Researcher: The binder covers a patch of helix, strand and loop where basic side chains surround glycines and alanines. The target is a LytTR family two-component transcriptional regulator from Fibrisoma limi, possibly just one domain of it.

Target sequence: MDASDNRITSSAFFTVFSDYKQVRIYFDDVLYIEGLKDYAKIFIVSSQYPIVTRSNLKTLFARLPVGQFCRVHQSFIVAIKRITAHQKARLFIGTQEIPVGGRFAKEFERVMNNSY

Starting minibinder, 90 residues: SYTEEELLELEFEGSKIYEEHYDVFSALLDEIHKEIKKVKNEEEAMELIEKQYKKMKREFKKKGVSEEDIEKGKRYLEAFIRLMYIEANQ

Backbone model:
Amino acid sequence: MDASDNRITSSAFFTVFSDYKQVRIYFDDVLYIEGLKDYAKIFIVSSQYPIVTRSNLKTLFARLPVGQFCRVHQSFIVAIKRITAHQKARLFIGTQEIPVGGRFAKEFERVMNNSY
Amino acid sequence: SYTEEELLELEFEGSKIYEEHYDVFSALLDEIHKEIKKVKNEEEAMELIEKQYKKMKREFKKKGVSEEDIEKGKRYLEAFIRLMYIEANQ
Repeated sequence: MDASDNRITSSAFFTVFSDYKQVRIYFDDVLYIEGLKDYAKIFIVSSQYPIVTRSNLKTLFARLPVGQFCRVHQSFIVAIKRITAHQKARLFIGTQEIPVGGRFAKEFERVMNNSY
Repeated sequence: SYTEEELLELEFEGSKIYEEHYDVFSALLDEIHKEIKKVKNEEEAMELIEKQYKKMKREFKKKGVSEEDIEKGKRYLEAFIRLMYIEANQ
């Protein structure tokens, strides 16, 4: 058996179950993820419609590559490279405004300081 | 005591007060992030909550914040600290 899966760095994508099928989502395509209780909406550049899956943000965040995504709110994970502006308790991905929650503010500040 | 789900609901209910008074909360949350690491039990978490609530209330009264919004801020601050305590002691 080829051991490449054990030595391969993280793939460029992850999969989620959505609309009765497995859906491949490339990390580079993700804008942000919105969570509501037991489901998540994954907003991507390549579609005007989010991919909807039954999962929570804690579980999804654990599957994302370190340094590319930031949990910024109980209901939001954002792709760091997609952030276009931030001010106080808000960040922007283009015209999309996303809140930065108090419990997430310290890590967000660290990420923004290290990335900019 | 509150479940984690109940605390998240309280935090959500208070998110508008946090956002409207970011200047006050930003300073308090910085201090809490440093102090929560030293909290060893629920009694000490309650002491931290009371300490930070007194600071918040003082600042809110200077700004003329309503008693209703002071109460909302109190609930947010309590939920915030208790969630931080849970995460720090997992």

Modeller: All structures and binding effects here are predicted by computation, and none is measured in a laboratory. Each variant is compared with the parent sequence, meaning the best design so far.

Researcher: Binder Y18, in helix 1, rests against target A89, G101 and G102. What does Y18F do?

Modeller: Predicted binding is reduced, and no reliable bound arrangement emerges. The replacement removes only the hydroxyl, so that group probably matters, though the contacts do not show how.

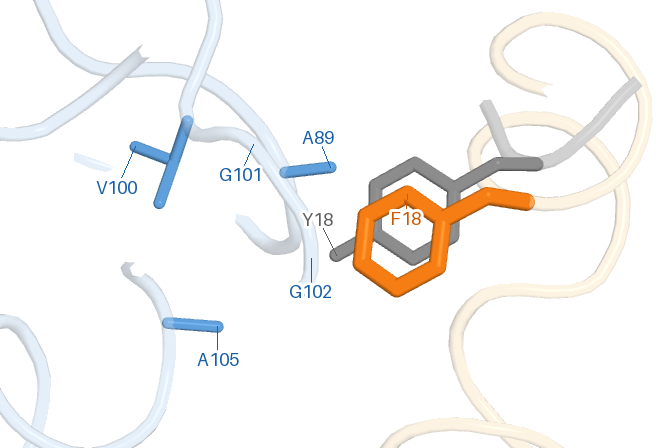
Y18F near target A89, G101 and G102, with the old side chain gray, the new one orange and target residues blue. Throughout, dashed lines are the polar contacts of just the one model drawn; the text follows the consensus of the predictions, so the two can differ.

Researcher: And Y18L, at that same patch?

Modeller: Predicted binding is much weaker, again without a trustworthy placement. Leucine may lack the reach and flat face to cover the backbone that glycines leave exposed.

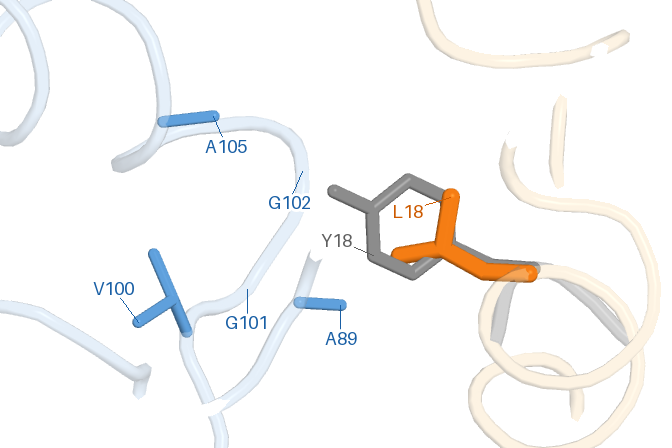
Y18L laid onto the parent's pose, near target A89, G101 and G102.

Researcher: Binder F12 has no lasting target contact, while E87 in helix 4 forms a salt bridge with target R103. What about F12S+E87Y?

Modeller: The pair is predicted to weaken binding greatly, leaving the binder's position uncertain. Losing the acid beside R103 is a plausible cause, but F12S could contribute.

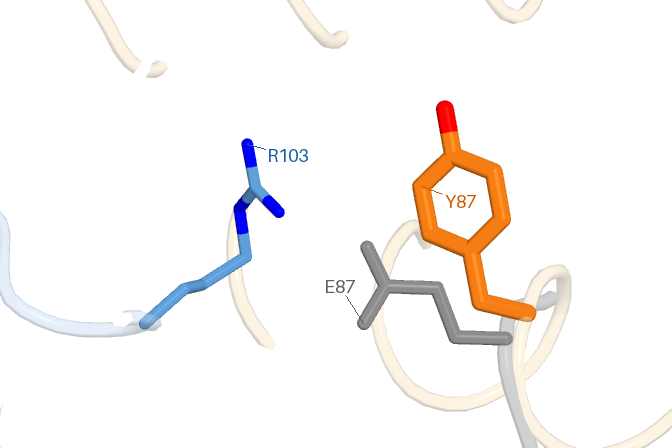
E87Y laid onto the parent's pose, beside target R103.

Researcher: E19, in binder helix 1, pairs with target R90. What happens when E19R reverses its charge?

Modeller: Predicted binding is weaker. R19 lies against target A89, the salt bridge disappears, and binder Y18 loses target G101. A positive charge may suit this basic neighbourhood less well.

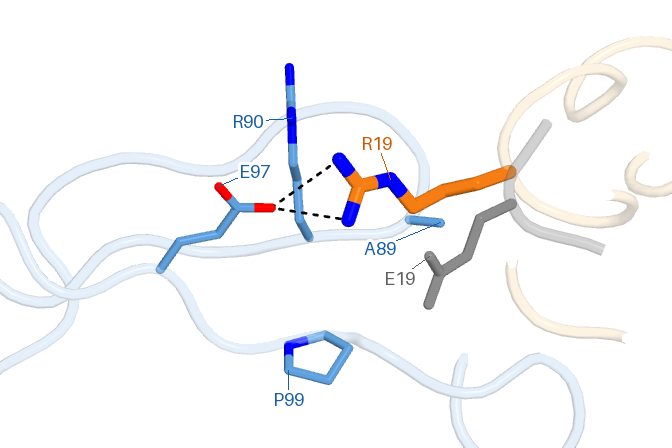
E19R with target A89, R90, E97 and P99.

Researcher: F12M+F80L changes the binder's non-contacting F12 and its F80, which meets target G102 and R103 from helix 4. How does it fare?

Modeller: Predicted binding is improved, and this becomes the parent sequence. M12 reaches target Q74, while L80 keeps the old ring's partners. Flexible methionine may extend the interface, although neither replacement can be credited alone.

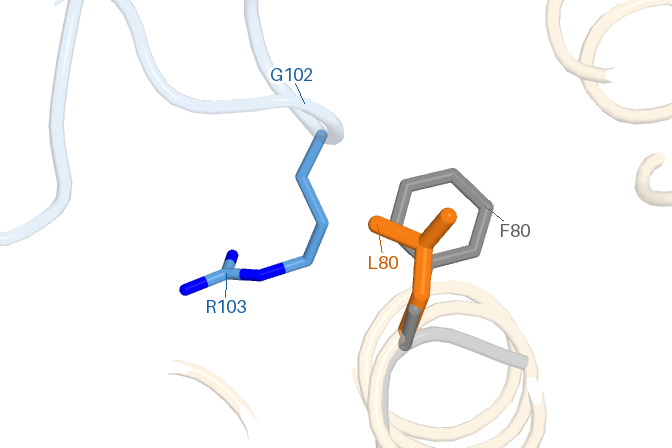
F80L beside target G102 and R103.

Researcher: With binder E19 bridging to target R90, and binder L80 against target G102 and R103, what does E19D+L80N give?

Modeller: It is predicted to weaken binding. D19 keeps the bridge, and binder N80 and Y76 hydrogen-bond to the target backbone at R103 and G102 respectively. Those bonds may not repay the lost nonpolar packing, or the shorter acid may fit less well.

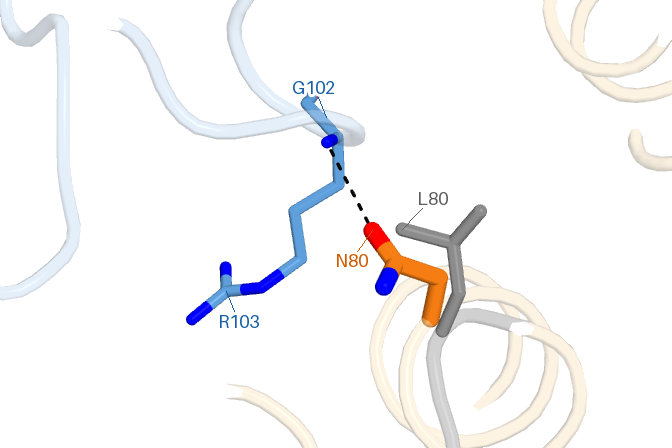
L80N beside target G102 and R103.

Researcher: H33, in binder helix 2, leans on target K106. What about H33Y+L80V, which also shortens the leucine touching target G102 and R103?

Modeller: Predicted binding is stronger, so both replacements are kept. Y33 contacts target R103 and K106 and hydrogen-bonds to the target backbone at G102, R103, A105 and K106. V80 retains R103. Elsewhere, binder E11 and the L8 backbone gain hydrogen bonds to target Q74, and binder Y76 to the target G102 backbone. The binder seems to seat better overall, through either replacement or both.

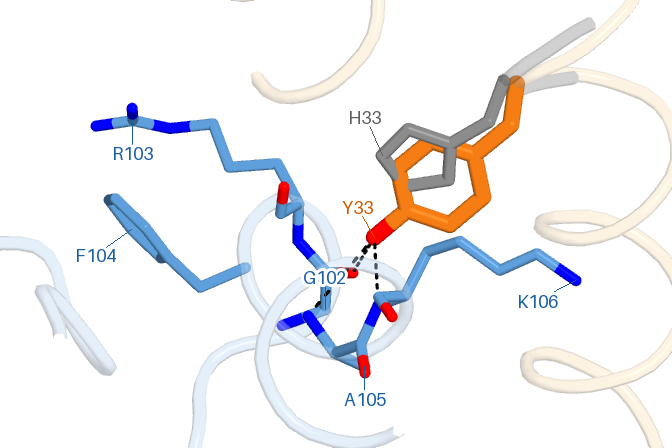
H33Y with target residues G102 through K106.

Researcher: Binder L8, in helix 1, now touches target Q74 and bonds to it through the backbone. Does L8I matter?

Modeller: Yes, predicted binding is reduced. I8 still touches Q74, but its backbone bond goes, as does binder E11's bond to Q74. Branching closer to the backbone may disturb this local fit.

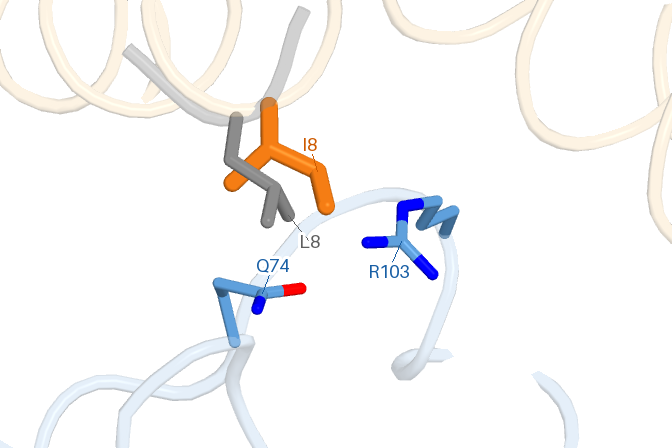
L8I near target Q74 and R103.

Researcher: Binder E11 bonds to target Q74 and lies along target R103, forming a salt bridge. What follows from E11M?

Modeller: Predicted binding is sharply reduced, with no dependable model of the complex. Methionine offers similar length without the carboxylate, which suggests that the polar interactions are what count.

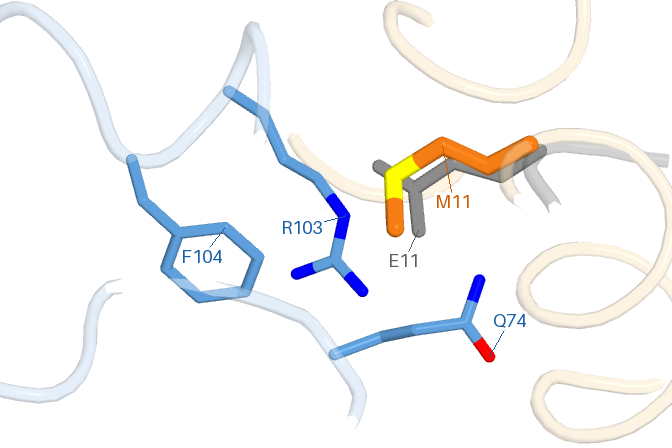
E11M laid onto the parent's pose, near target Q74 and R103.

Researcher: E11L+L29N replaces that same glutamate along with binder L29, which covers target G102 from helix 2. What is the result?

Modeller: Predicted binding is far weaker, and the binder cannot be placed reliably. That fits a need for the acid at position 11, though the share due to L29N is unknown.

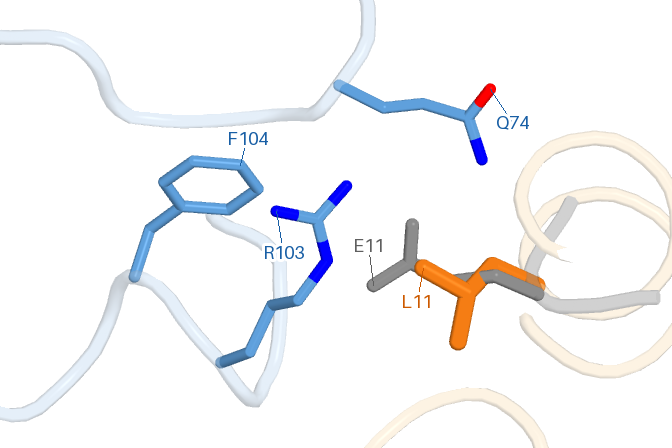
E11L laid onto the parent's pose, near target Q74 and R103.

Researcher: Binder Y33 meets target R103, K106 and the nearby backbone. How does Y33D do?

Modeller: It is predicted to weaken binding severely. D33 only grazes R103, and the binder shifts. Its E4, E5 and E11 pick up target K37, L36 and H73 respectively, while the bonds to target Q74 and E11's packing against R103 vanish. Aspartate may be costly to shield from water here, and it also tends to destabilize helices.

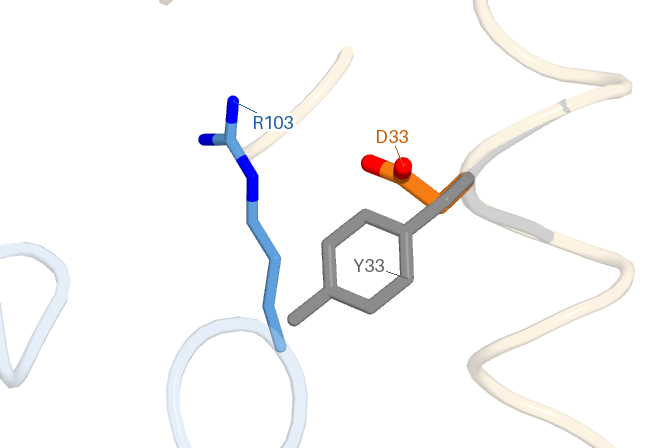
Y33D near target R103, with the old binder laid onto the new pose.

Researcher: And Y33A, trimming that same tyrosine to a methyl group?

Modeller: Predicted binding is essentially unchanged, and the parent sequence keeps Y33. A33 still touches target K106, but the tyrosine's hydrogen bonds are gone, along with binder Y76's bond to target G102. They appear dispensable, so the aspartate result probably reflects the residue introduced more than the ring removed.

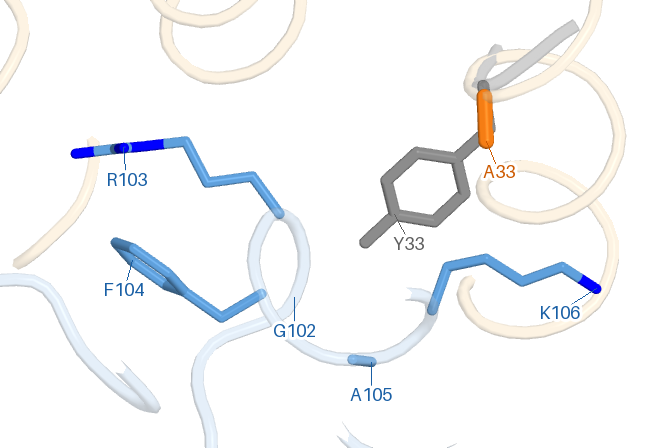
Y33A with target residues G102 through K106.

Researcher: Binder E5 just brushes target K37, and binder L29 sits against target G102. What about E5N+L29Q?

Modeller: Predicted binding is weaker. N5 has no stable partner, Q29 merely skims target G102, A105 and E109, and binder E11 loses its bond to target Q74. Giving up nonpolar cover over the glycine is a likely cause, but this variant does not isolate it.

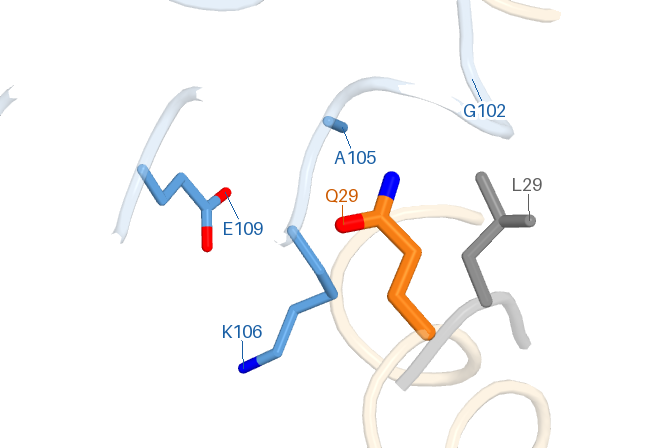
L29Q near target G102, A105, K106 and E109.

Researcher: S15, in binder helix 1, scarcely reaches target H73. What does S15D change?

Modeller: It is predicted to strengthen binding and joins the parent sequence. D15 hydrogen-bonds to H73. The carboxylate reaches farther than serine's hydroxyl, apparently turning a marginal contact into a useful one.

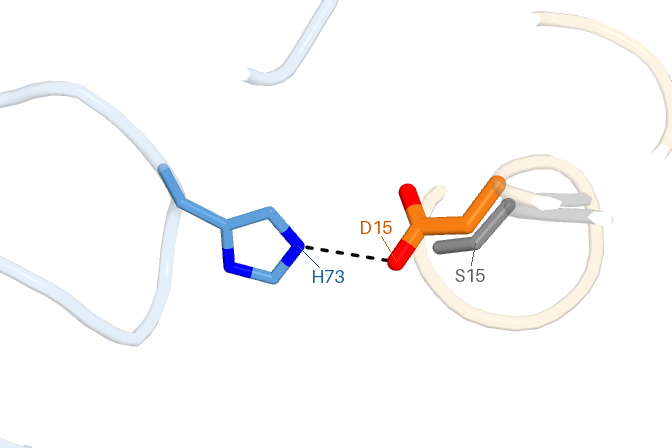
S15D beside target H73.

Researcher: Binder Y18 covers target A89, G101 and G102, while binder E19 touches A89 and pairs with target R90. How about Y18M+E19I?

Modeller: Predicted binding is reduced. M18 keeps only A89, which I19 hardly reaches. Both the uncovered glycines and the missing salt bridge could contribute.

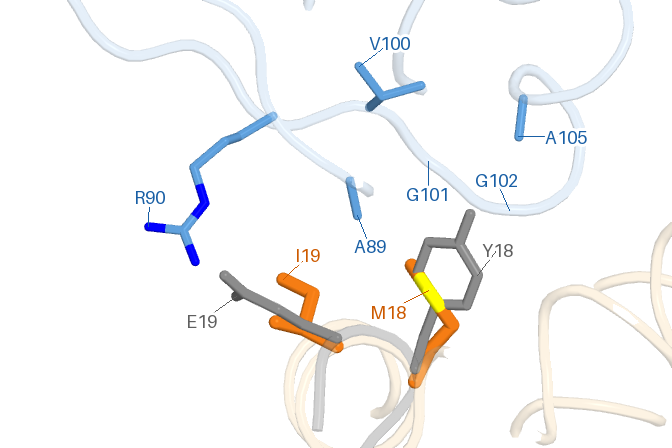
Y18M+E19I near target A89, R90, G101 and G102.

Researcher: L83, in binder helix 4, presses against target R103. What comes of L83Y?

Modeller: Weaker predicted binding. Y83 still meets R103, but contacts around target Q74 rearrange: binder L8 lets go, E11 trades its hydrogen bond for packing, and D15 gains a bond. The bulkier ring may nudge the binder enough to unsettle helix 1.

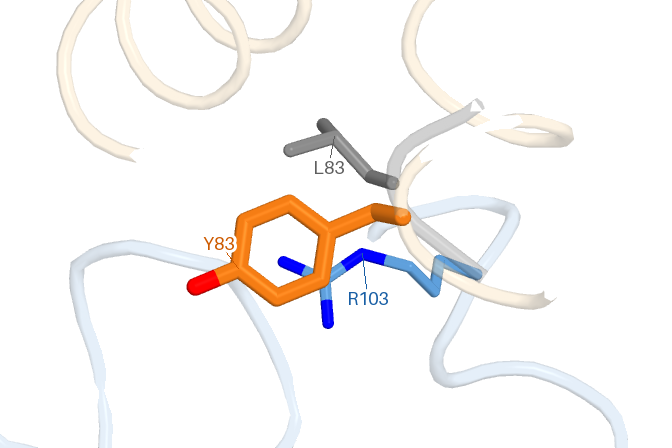
L83Y beside target R103.

Researcher: Binder L8 holds target Q74, and Y22 in binder helix 2 lies over target K88 and A89. What does L8N+Y22I do?

Modeller: Together they are predicted to weaken binding. I22 keeps the same partners, while N8 retains the backbone bond without the packing. Binder E11 loses its bond to Q74, and binder M12 and Y18 lose target H73 and A89 respectively. Either replacement might be loosening its neighbours.

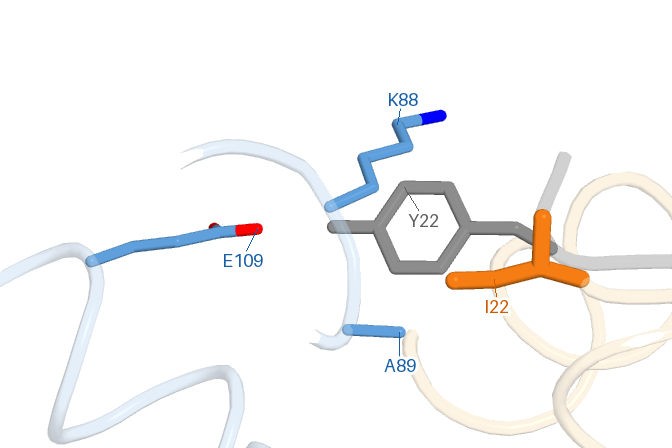
Y22I near target K88, A89 and E109.

Researcher: E19R+Y22F alters that same tyrosine, plus the binder glutamate that meets target A89 and R90. Where does it land?

Modeller: Predicted binding is about unchanged, and the parent sequence stays. F22 preserves contact with target K88 and A89, while R19 has no steady partner. Since E19R alone reduces predicted binding in the starting design, either Y22F compensates or the bridge matters less in this background.

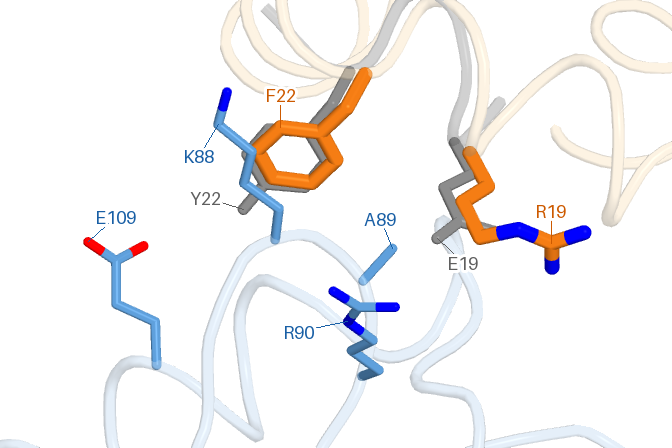
E19R+Y22F near target K88, A89 and R90.

Researcher: What about Y18D+E19D, replacing the binder's ring over target A89, G101 and G102 and shortening its acid beside target R90?

Modeller: Predicted binding is reduced. D19 maintains the salt bridge, but D18 makes only glancing contact with G102, and binder Y76 loses its bond there. Lost aromatic cover would fit the other variants at position 18, although E19D may share responsibility.

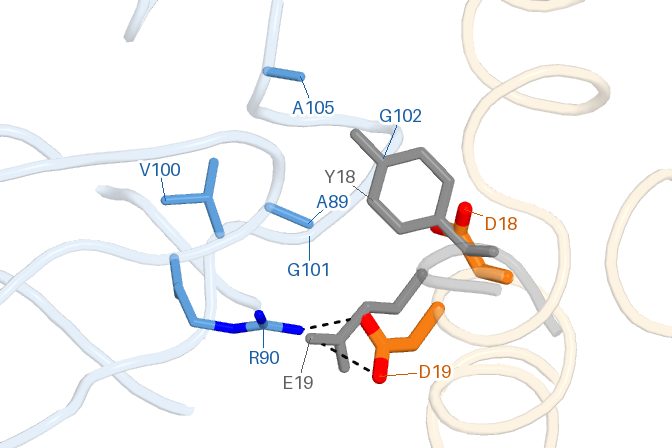
Y18D+E19D near target A89, R90, G101 and G102.

Researcher: Which design comes out best overall?

Modeller: The one carrying F12M+S15D+H33Y+F80V, with position 80 reached by way of leucine. Its predicted binding is much stronger than the starting design's, and its interface is modelled with confidence.

Final sequence: SYTEEELLELEMEGDKIYEEHYDVFSALLDEIYKEIKKVKNEEEAMELIEKQYKKMKREFKKKGVSEEDIEKGKRYLEAVIRLMYIEANQ

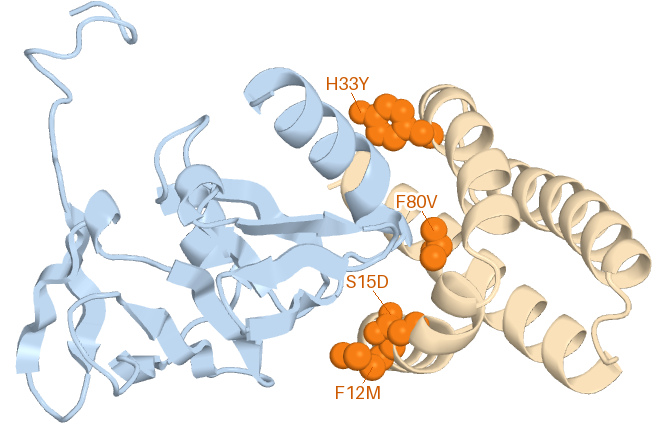
The final complex, with the target pale blue, the binder pale orange and side chains that differ from the start as orange spheres.

Researcher: What does this target want from a binder?

Modeller: The predictions favor acids facing its basic and polar side chains. The clearest cases are binder E11, between target Q74 and R103, and binder D15, beside target H73. Binder E87, D30 and E19 bridge to target R103, K106 and R90 respectively, though E87 is never varied alone, D30 is untested, and E19 can be replaced in at least one context.

They also favor close packing: tyrosine at binder position 18 and probably leucine at 29 over the target's glycines, probably an aromatic ring at 22, and binder L8 and M12 against target Q74. Nonpolar binder L83 and M84 flank target R103, and a compact nonpolar residue appears to suit position 80. Position 33 accepts tyrosine or alanine, and in the final model Y33 simply rests against target K106.

The predictions argue against removing the acid at 11, replacing the tyrosine at 18, or putting isoleucine at 8, aspartate at 33 or tyrosine at 83. Paired replacements also cast doubt on polar amides at 8, 29 and 80. Several variants with weaker predicted binding lose the bond between binder E11 and target Q74, so it appears worth preserving even when a replacement lies elsewhere.